The starting design was a nanobody (VHH) modelled against a nucleotidyltransferase domain-containing protein from Bacteroidales.

Target sequence: MRHQQVINQIRQLLKRVVPEAEVILYGSQARGDAQNESDIDLLILINDKVLTPEYEHTIIRALYELEVASGVIISPIIMSHQQWNNRPFHTPFSINIMNEGVIL

Starting nanobody: QVQLQESGGGLVAAGGSLRLSCAASGNTSSINFMGWYRQAPGKERELVASIGELGITNYADSVKGRFTISRDNAKNTVYLAMASLKPEDTAVYYCAALIFKDRGGYAGDESAWDYWGQGTQVTVSS

The predicted pose of the binder on its target:
Amino acid sequence: MRHQQVINQIRQLLKRVVPEAEVILYGSQARGDAQNESDIDLLILINDKVLTPEYEHTIIRALYELEVASGVIISPIIMSHQQWNNRPFHTPFSINIMNEGVIL
Amino acid sequence: QVQLQESGGGLVAAGGSLRLSCAASGNTSSINFMGWYRQAPGKERELVASIGELGITNYADSVKGRFTISRDNAKNTVYLAMASLKPEDTAVYYCAALIFKDRGGYAGDESAWDYWGQGTQVTVSS
Repeated sequence: MRHQQVINQIRQLLKRVVPEAEVILYGSQARGDAQNESDIDLLILINDKVLTPEYEHTIIRALYELEVASGVIISPIIMSHQQWNNRPFHTPFSINIMNEGVIL
Repeated sequence: QVQLQESGGGLVAAGGSLRLSCAASGNTSSINFMGWYRQAPGKERELVASIGELGITNYADSVKGRFTISRDNAKNTVYLAMASLKPEDTAVYYCAALIFKDRGGYAGDESAWDYWGQGTQVTVSS
């Protein structure tokens, strides 16, 4: 499946560009019910001490390059582990990650 | 503003090889993707190959295994090595550049590309 190839490329690229990041696939791709036009939804967790606007920009530019090459939309949410741990657990977003997230 | 200058086109026998070059000048720091389109007589322009700043490539199925795109970021230059050329590869080849912008761009979509060269003719004789 074309999206699985892009997911593999995301894993490889982000390990090269931001090796310390924890990358979590969620949404329809993680559930296995993605349509051909579905986004690839990513939560990217980074150490609080290294998360800067420039570091975030590096991640966004890398993922943009994969979007441009593949035509598949990649929707990242980038935050620190502390930011993630401080979020309420009752939001639909948090529940989706907890129930169906796949570590890449 | 970016200007693109192609070189390396010409006449070659079927089975032969050519190497196209495209040098970018001007505000080159904004360029994310460079690539090659081609237009044969009576046909629409089509993507041949593209390459990003980090080296991620895309190729048209018709040229996979025969053409290789490469990029020298220090020189702001993209190259297209064309091997095993066929008469159907005859076209005007256009260099193009895509600047970084908000999400939604796709290298296979002609309208996504921001800057274009004037083109260089490649003719493959049988």

Residues are numbered sequentially along each chain, without an antibody numbering scheme. Nothing was measured for binding; all structures and outcomes here came from structure prediction.

The nanobody lay along a target helix. In CDR1, N32 touched target Y64, and F33 rested on target E65, V68 and A69. The CDR2 backbone from E53 to I56 hydrogen-bonded to target E65, while E53 formed a salt bridge with target R61. From CDR3, L98 and F100 met target Y64, R103 paired with target E67, and Y106 and A107 covered the helix end. Each round mutated the nanobody baseline, the best design up to that point.

Round 1 tested Y106→R in CDR3, which the calculation disfavored. The tyrosine had lain across target A69, S70 and G71, and with arginine no reliable pose emerged. These small residues probably suited a flat ring better than a flexible, charged chain.

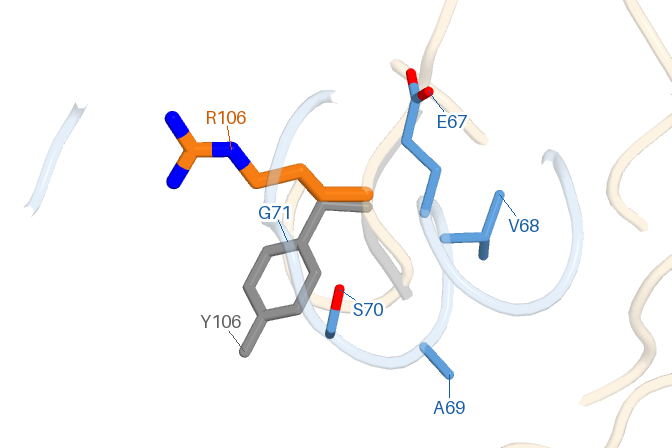
Y106→R near target A69, S70 and G71, with the old side chain gray, the new one orange and target residues blue. Here and below, any dashes link polar atoms that lie close in one sampled model; the text follows the consensus of the predictions, so the two can differ.

In round 2, R103→Y in CDR3 left the calculation essentially indifferent. The salt bridge to target E67 disappeared, and tyrosine found no consistent partner. That charge pair apparently contributed little, and the baseline was retained.

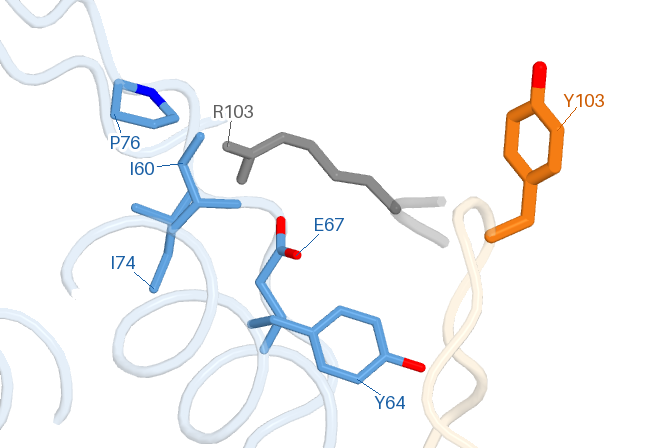
R103→Y with target Y64, E67 and I74.

Round 3 combined K101→V and A107→L in CDR3 and was strongly disfavored. K101 had only grazed target Y64, whereas A107 had sat against target V68 and shared a backbone-to-backbone hydrogen bond with it. The variant could not be placed with confidence. Leucine may have crowded that close approach, but the mutations were not tested separately.

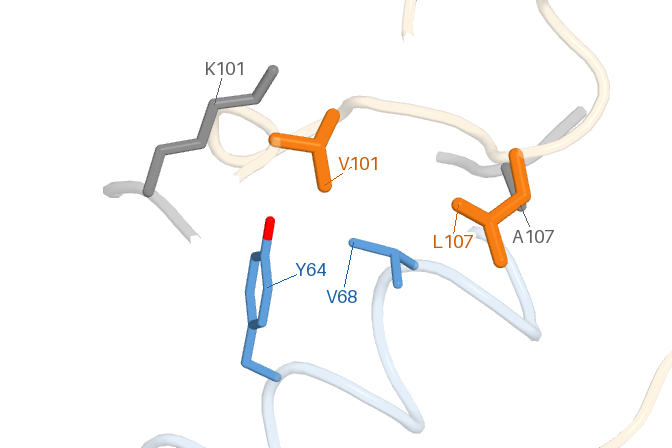
K101→V and A107→L beside target Y64 and V68.

The CDR3 pair F100→Y and G105→A, in round 4, was favored by the calculation and became the baseline. F100 had contacted target R61 and Y64; tyrosine kept the Y64 contact. Alanine added a faint touch on Y64 to those glycine had made with target E67 and V68. These small shifts did not explain the gain, and neither mutation could be credited individually.

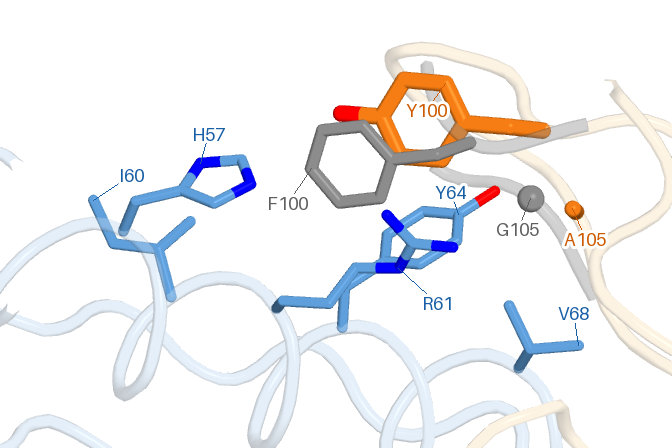
F100→Y and G105→A with target R61, Y64 and V68.

Round 5 introduced F33→I in CDR1. The calculation favored it, and it was carried forward. Isoleucine stayed against target E65 and V68 but gave up A69. Elsewhere, the backbone of nanobody I31 bonded to target R61, and nanobody L98 and Y100 gained contacts with target Y64 and I60, respectively. The K101 backbone bond to target Y64 and the Y106 contact with target A69 were lost. A more compact hydrophobic residue may have let the neighboring loops settle closer.

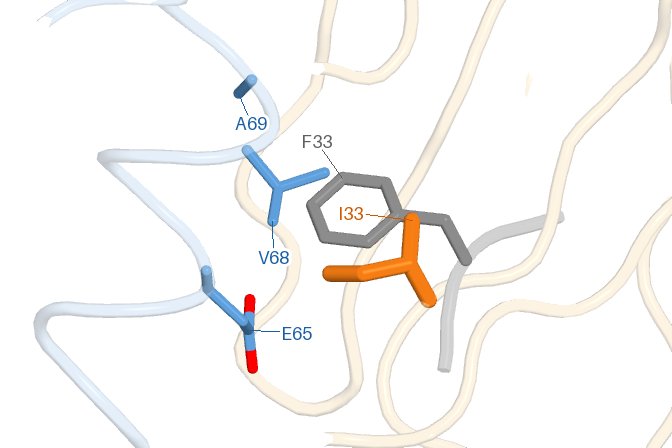
F33→I facing target E65, V68 and A69.

For round 6, G52→D in CDR2 was paired with I99→G in CDR3, and the result was heavily disfavored. The original residues had brushed target E65 and Y64, respectively, and the variant had no dependable pose. Aspartate could have repelled E65, or glycine could have loosened CDR3; the round did not distinguish these possibilities.

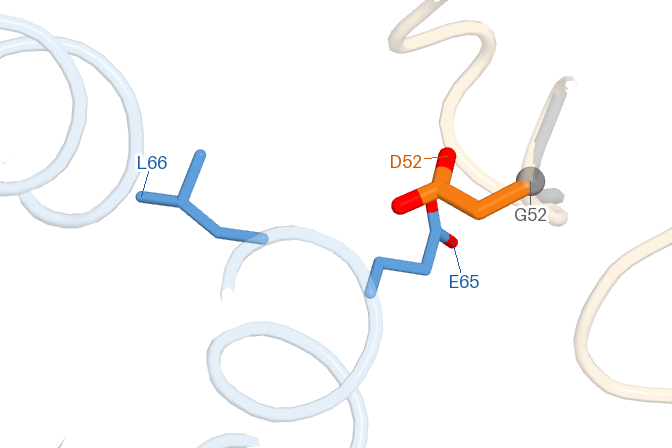
G52→D near target E65 and L66, with the variant superimposed on the baseline pose.

Round 7, with L98→F and A107→G in CDR3, was disfavored by a wide margin. L98 had nestled against target Y64 and V68, and A107 against V68. The model could no longer position the nanobody reliably. Either an oversized ring or the loss of alanine's methyl group might have spoiled the fit around V68.

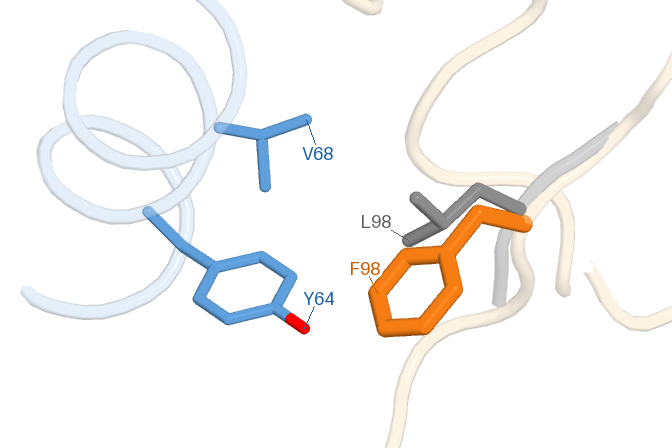
L98→F beside target Y64 and V68, with the variant overlaid on the baseline pose.

In round 8, the calculation strongly disfavored G52→S alone. Glycine had made only marginal contact with target E65, yet this small, neutral substitution left the pose uncertain. G52 directly preceded the backbone segment that gripped E65, so it may have allowed a turn or a tight fit that a side chain would disrupt.

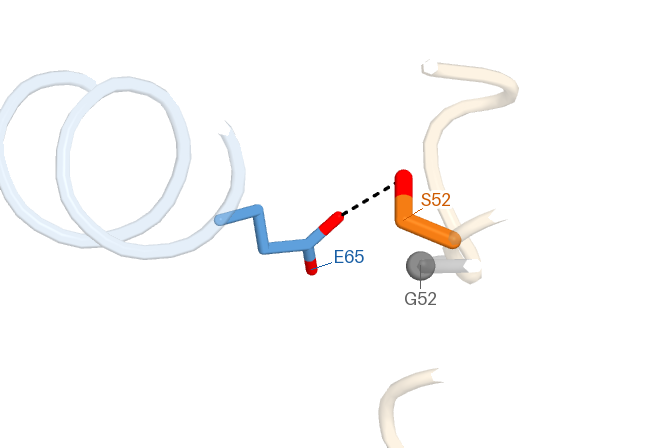
G52→S next to target E65.

Round 9 brought G52→Y and I56→R into CDR2, a combination that was sharply disfavored. G52 had bordered target E65, and I56 had lain against target L13, E65 and L66; no convincing pose remained. Arginine would put a charge against two leucines, but given round 8, the loss of glycine might have been sufficient.

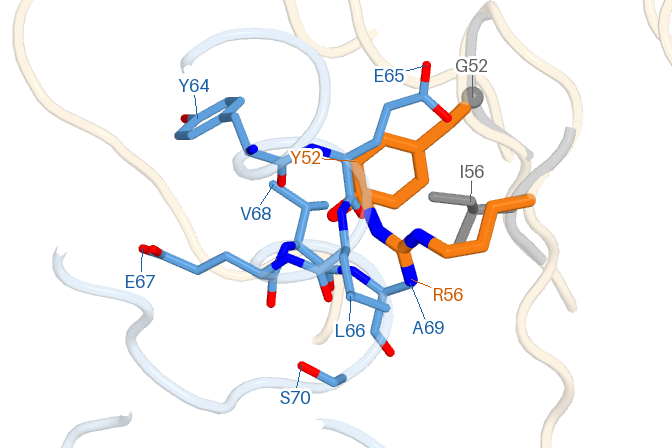
G52→Y and I56→R along target Y64 to S70, with the variant placed on the baseline pose.

G52→S was joined by I99→V in round 10, and the calculation strongly disfavored the pair. Both original residues had made only light contact, with target E65 and Y64 respectively, and the variant's placement was unresolved. Serine had done this on its own, so little could be learned about valine beyond its failure to compensate.

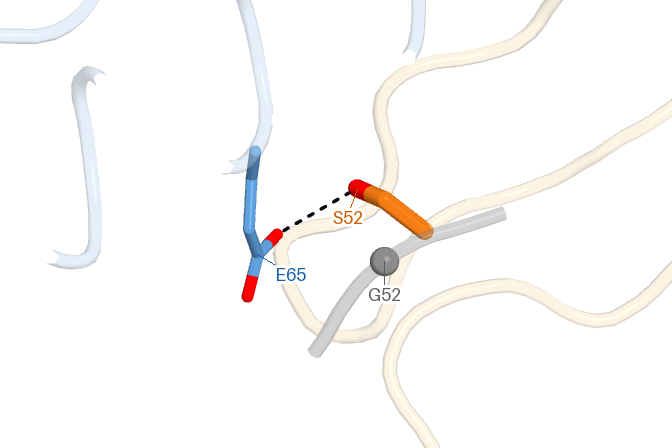
G52→S shown with target E65.

Round 11 paired I33→L in CDR1 with A107→N in CDR3 and was greatly disfavored. Both original residues had pressed on target V68, with I33 also reaching target E65. The prediction gave no trustworthy pose. Altered branching at position 33 or a larger, polar group at 107 could have disturbed this nonpolar contact.

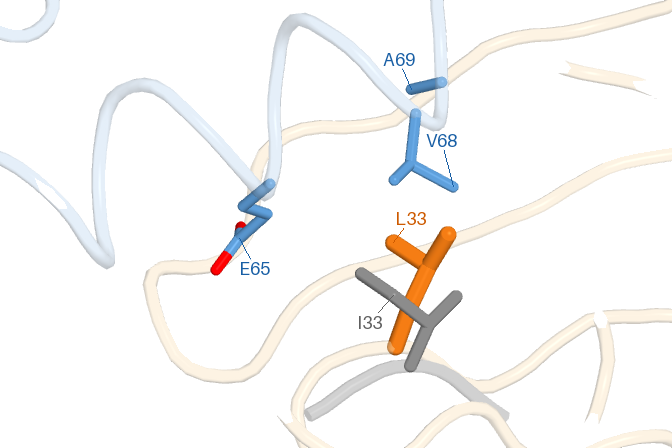
I33→L with target E65, V68 and A69.

R103→G, in round 12, was neither favored nor disfavored, and the baseline stood. Here R103 had made a backbone hydrogen bond to target Y64. Glycine held no lasting contact, but the backbone of nanobody K101 bonded to Y64 instead. Together with round 2, this suggested that the arginine side chain was dispensable.

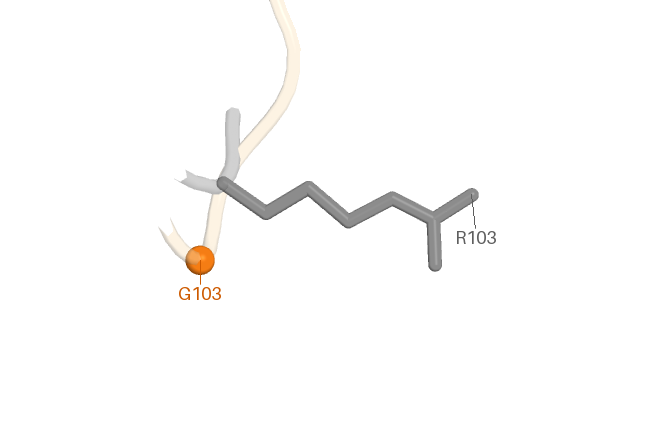
R103→G, with no target residue near enough to be drawn.

Round 13 tried N32→R in CDR1, which made no appreciable difference to the calculation and was not kept. Asparagine had skimmed target R61, Y64 and E65. Arginine lay against R61, bringing two positive charges together, so repulsion may have offset the added contact. Nanobody I31 and R103 lost their backbone bonds to the target, while K101 and Y106 regained their contacts with target Y64 and A69.

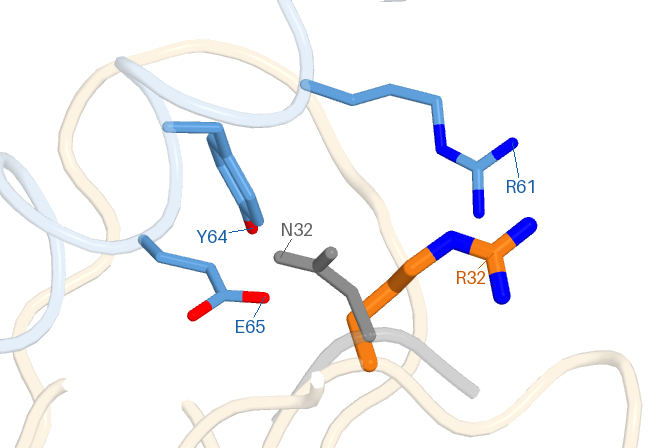
N32→R among target R61, Y64 and E65.

The calculation was similarly neutral toward T57→F in CDR2, tested in round 14. Phenylalanine, like threonine, scarcely reached target A69, suggesting that this side chain pointed away from the interface. Nanobody K101 and Y106 again recovered their target contacts, but the baseline was unchanged.

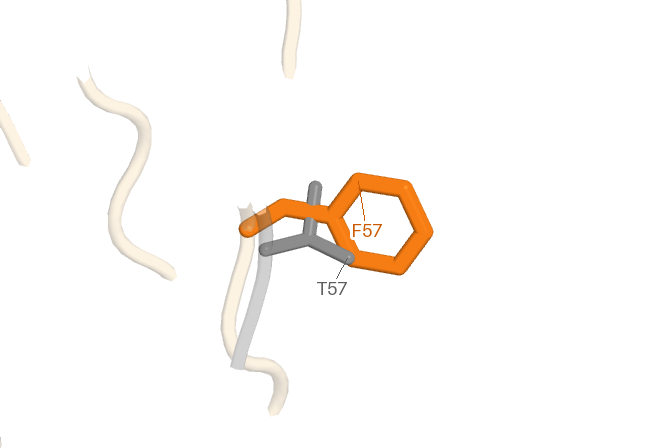
T57→F, with no target residue within drawing range.

In round 15, A105→W in CDR3 was strongly disfavored. Despite its size, tryptophan made only the same glancing contacts as alanine with target Y64, E67 and V68. Nanobody N32 gained contact with Y64, but I31 and R103 lost their backbone bonds to the target. The rigid ring may have strained the loop, although the contacts did not account for so large a penalty.

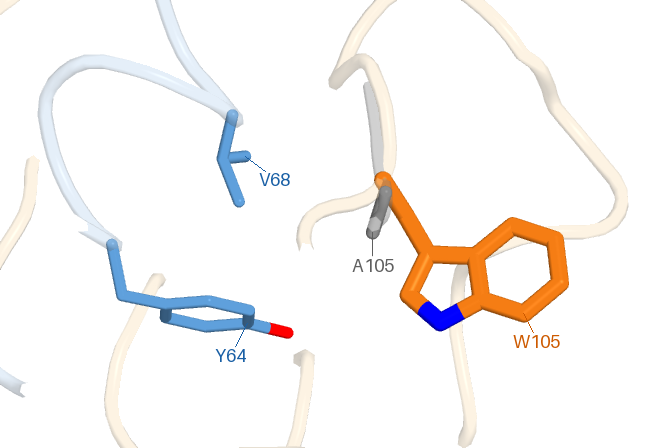
A105→W near target Y64 and V68.

Round 16 tested N32→V, which was favored by the calculation and adopted as the baseline. Where asparagine had made little contact, valine packed against target R61 and E65. The backbones of nanobody S29 and K101 gained bonds to target R61 and Y64, respectively, while R103 lost its bond to Y64. Valine probably suited the hydrocarbon portions of the charged target side chains, without the repulsion that arginine had introduced.

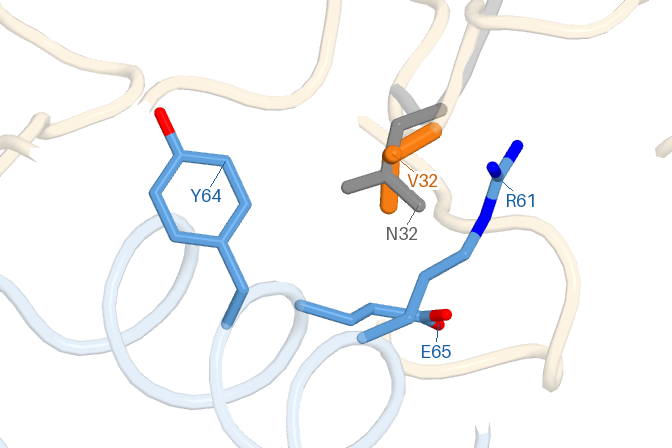
N32→V with target R61, Y64 and E65.

S29→K in CDR1 and G52→N in CDR2 made up round 17 and were heavily disfavored. The S29 backbone had bonded to target R61, G52 had sat beside target E65, and the variant lacked a credible pose. Lysine might have repelled R61, but the result also matched every earlier replacement of G52.

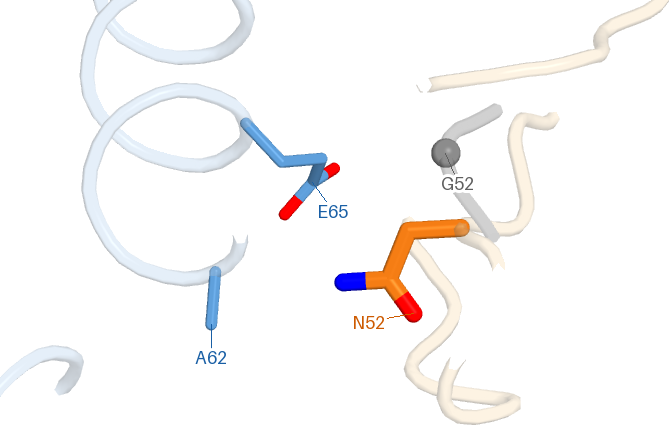
G52→N beside target A62 and E65.

Round 18 combined V32→F in CDR1 with A105→R in CDR3; the calculation favored the pair, which became the baseline. Phenylalanine kept valine's contacts with target R61 and E65 and extended to Y64. Arginine also settled on Y64, which alanine had only brushed. Nanobody Y100 gained target H57 and R61, and the D102 backbone bonded to target Y64. Nanobody S29 and I31 lost their bonds to target R61, and I33 lost contact with target E65. Fuller enclosure of the Y64 ring plausibly drove the gain, with flexible arginine fitting where tryptophan had not, although neither mutation was isolated.

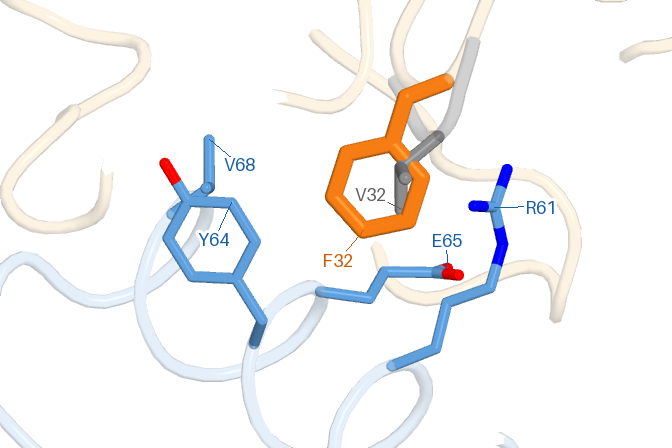
V32→F with target R61, Y64, E65 and V68.

The round 18 design was the best overall. It differed from the start by N32→F, F33→I, F100→Y and G105→R, was strongly favored over it by the calculation, and had a confidently predicted interface.

Final nanobody: QVQLQESGGGLVAAGGSLRLSCAASGNTSSIFIMGWYRQAPGKERELVASIGELGITNYADSVKGRFTISRDNAKNTVYLAMASLKPEDTAVYYCAALIYKDRGRYAGDESAWDYWGQGTQVTVSS

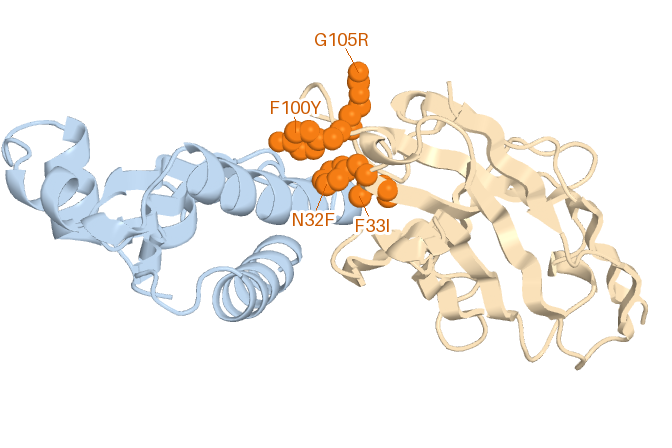
The final complex, with the target pale blue, the nanobody pale orange and side chains that differ from the start as orange spheres.

Overall, the predictions favored a binder that closely covered target R61, Y64, E65 and V68. They favored a hydrophobic residue at nanobody position 32 and isoleucine over phenylalanine at 33. Y100 and R105 lay against target Y64 in the best design, though each had arrived with another mutation. Target E65 was held by the nanobody backbone from E53 to I56, with glycine preferred at 52, E53 paired with target R61, and nonpolar L54 and I56 against the target's helical surface. At the helix end, the predictions supported keeping an aromatic residue at nanobody 106 and, less certainly, alanine at 107, which had been changed only in pairs.

The changes to avoid, according to the predictions, were any of the tested side chains at nanobody position 52, tryptophan at 105 and arginine at 106. Position 103 tolerated substitution despite its salt bridge, and neither a ring at 57 nor a positive charge at 32 brought a predicted benefit.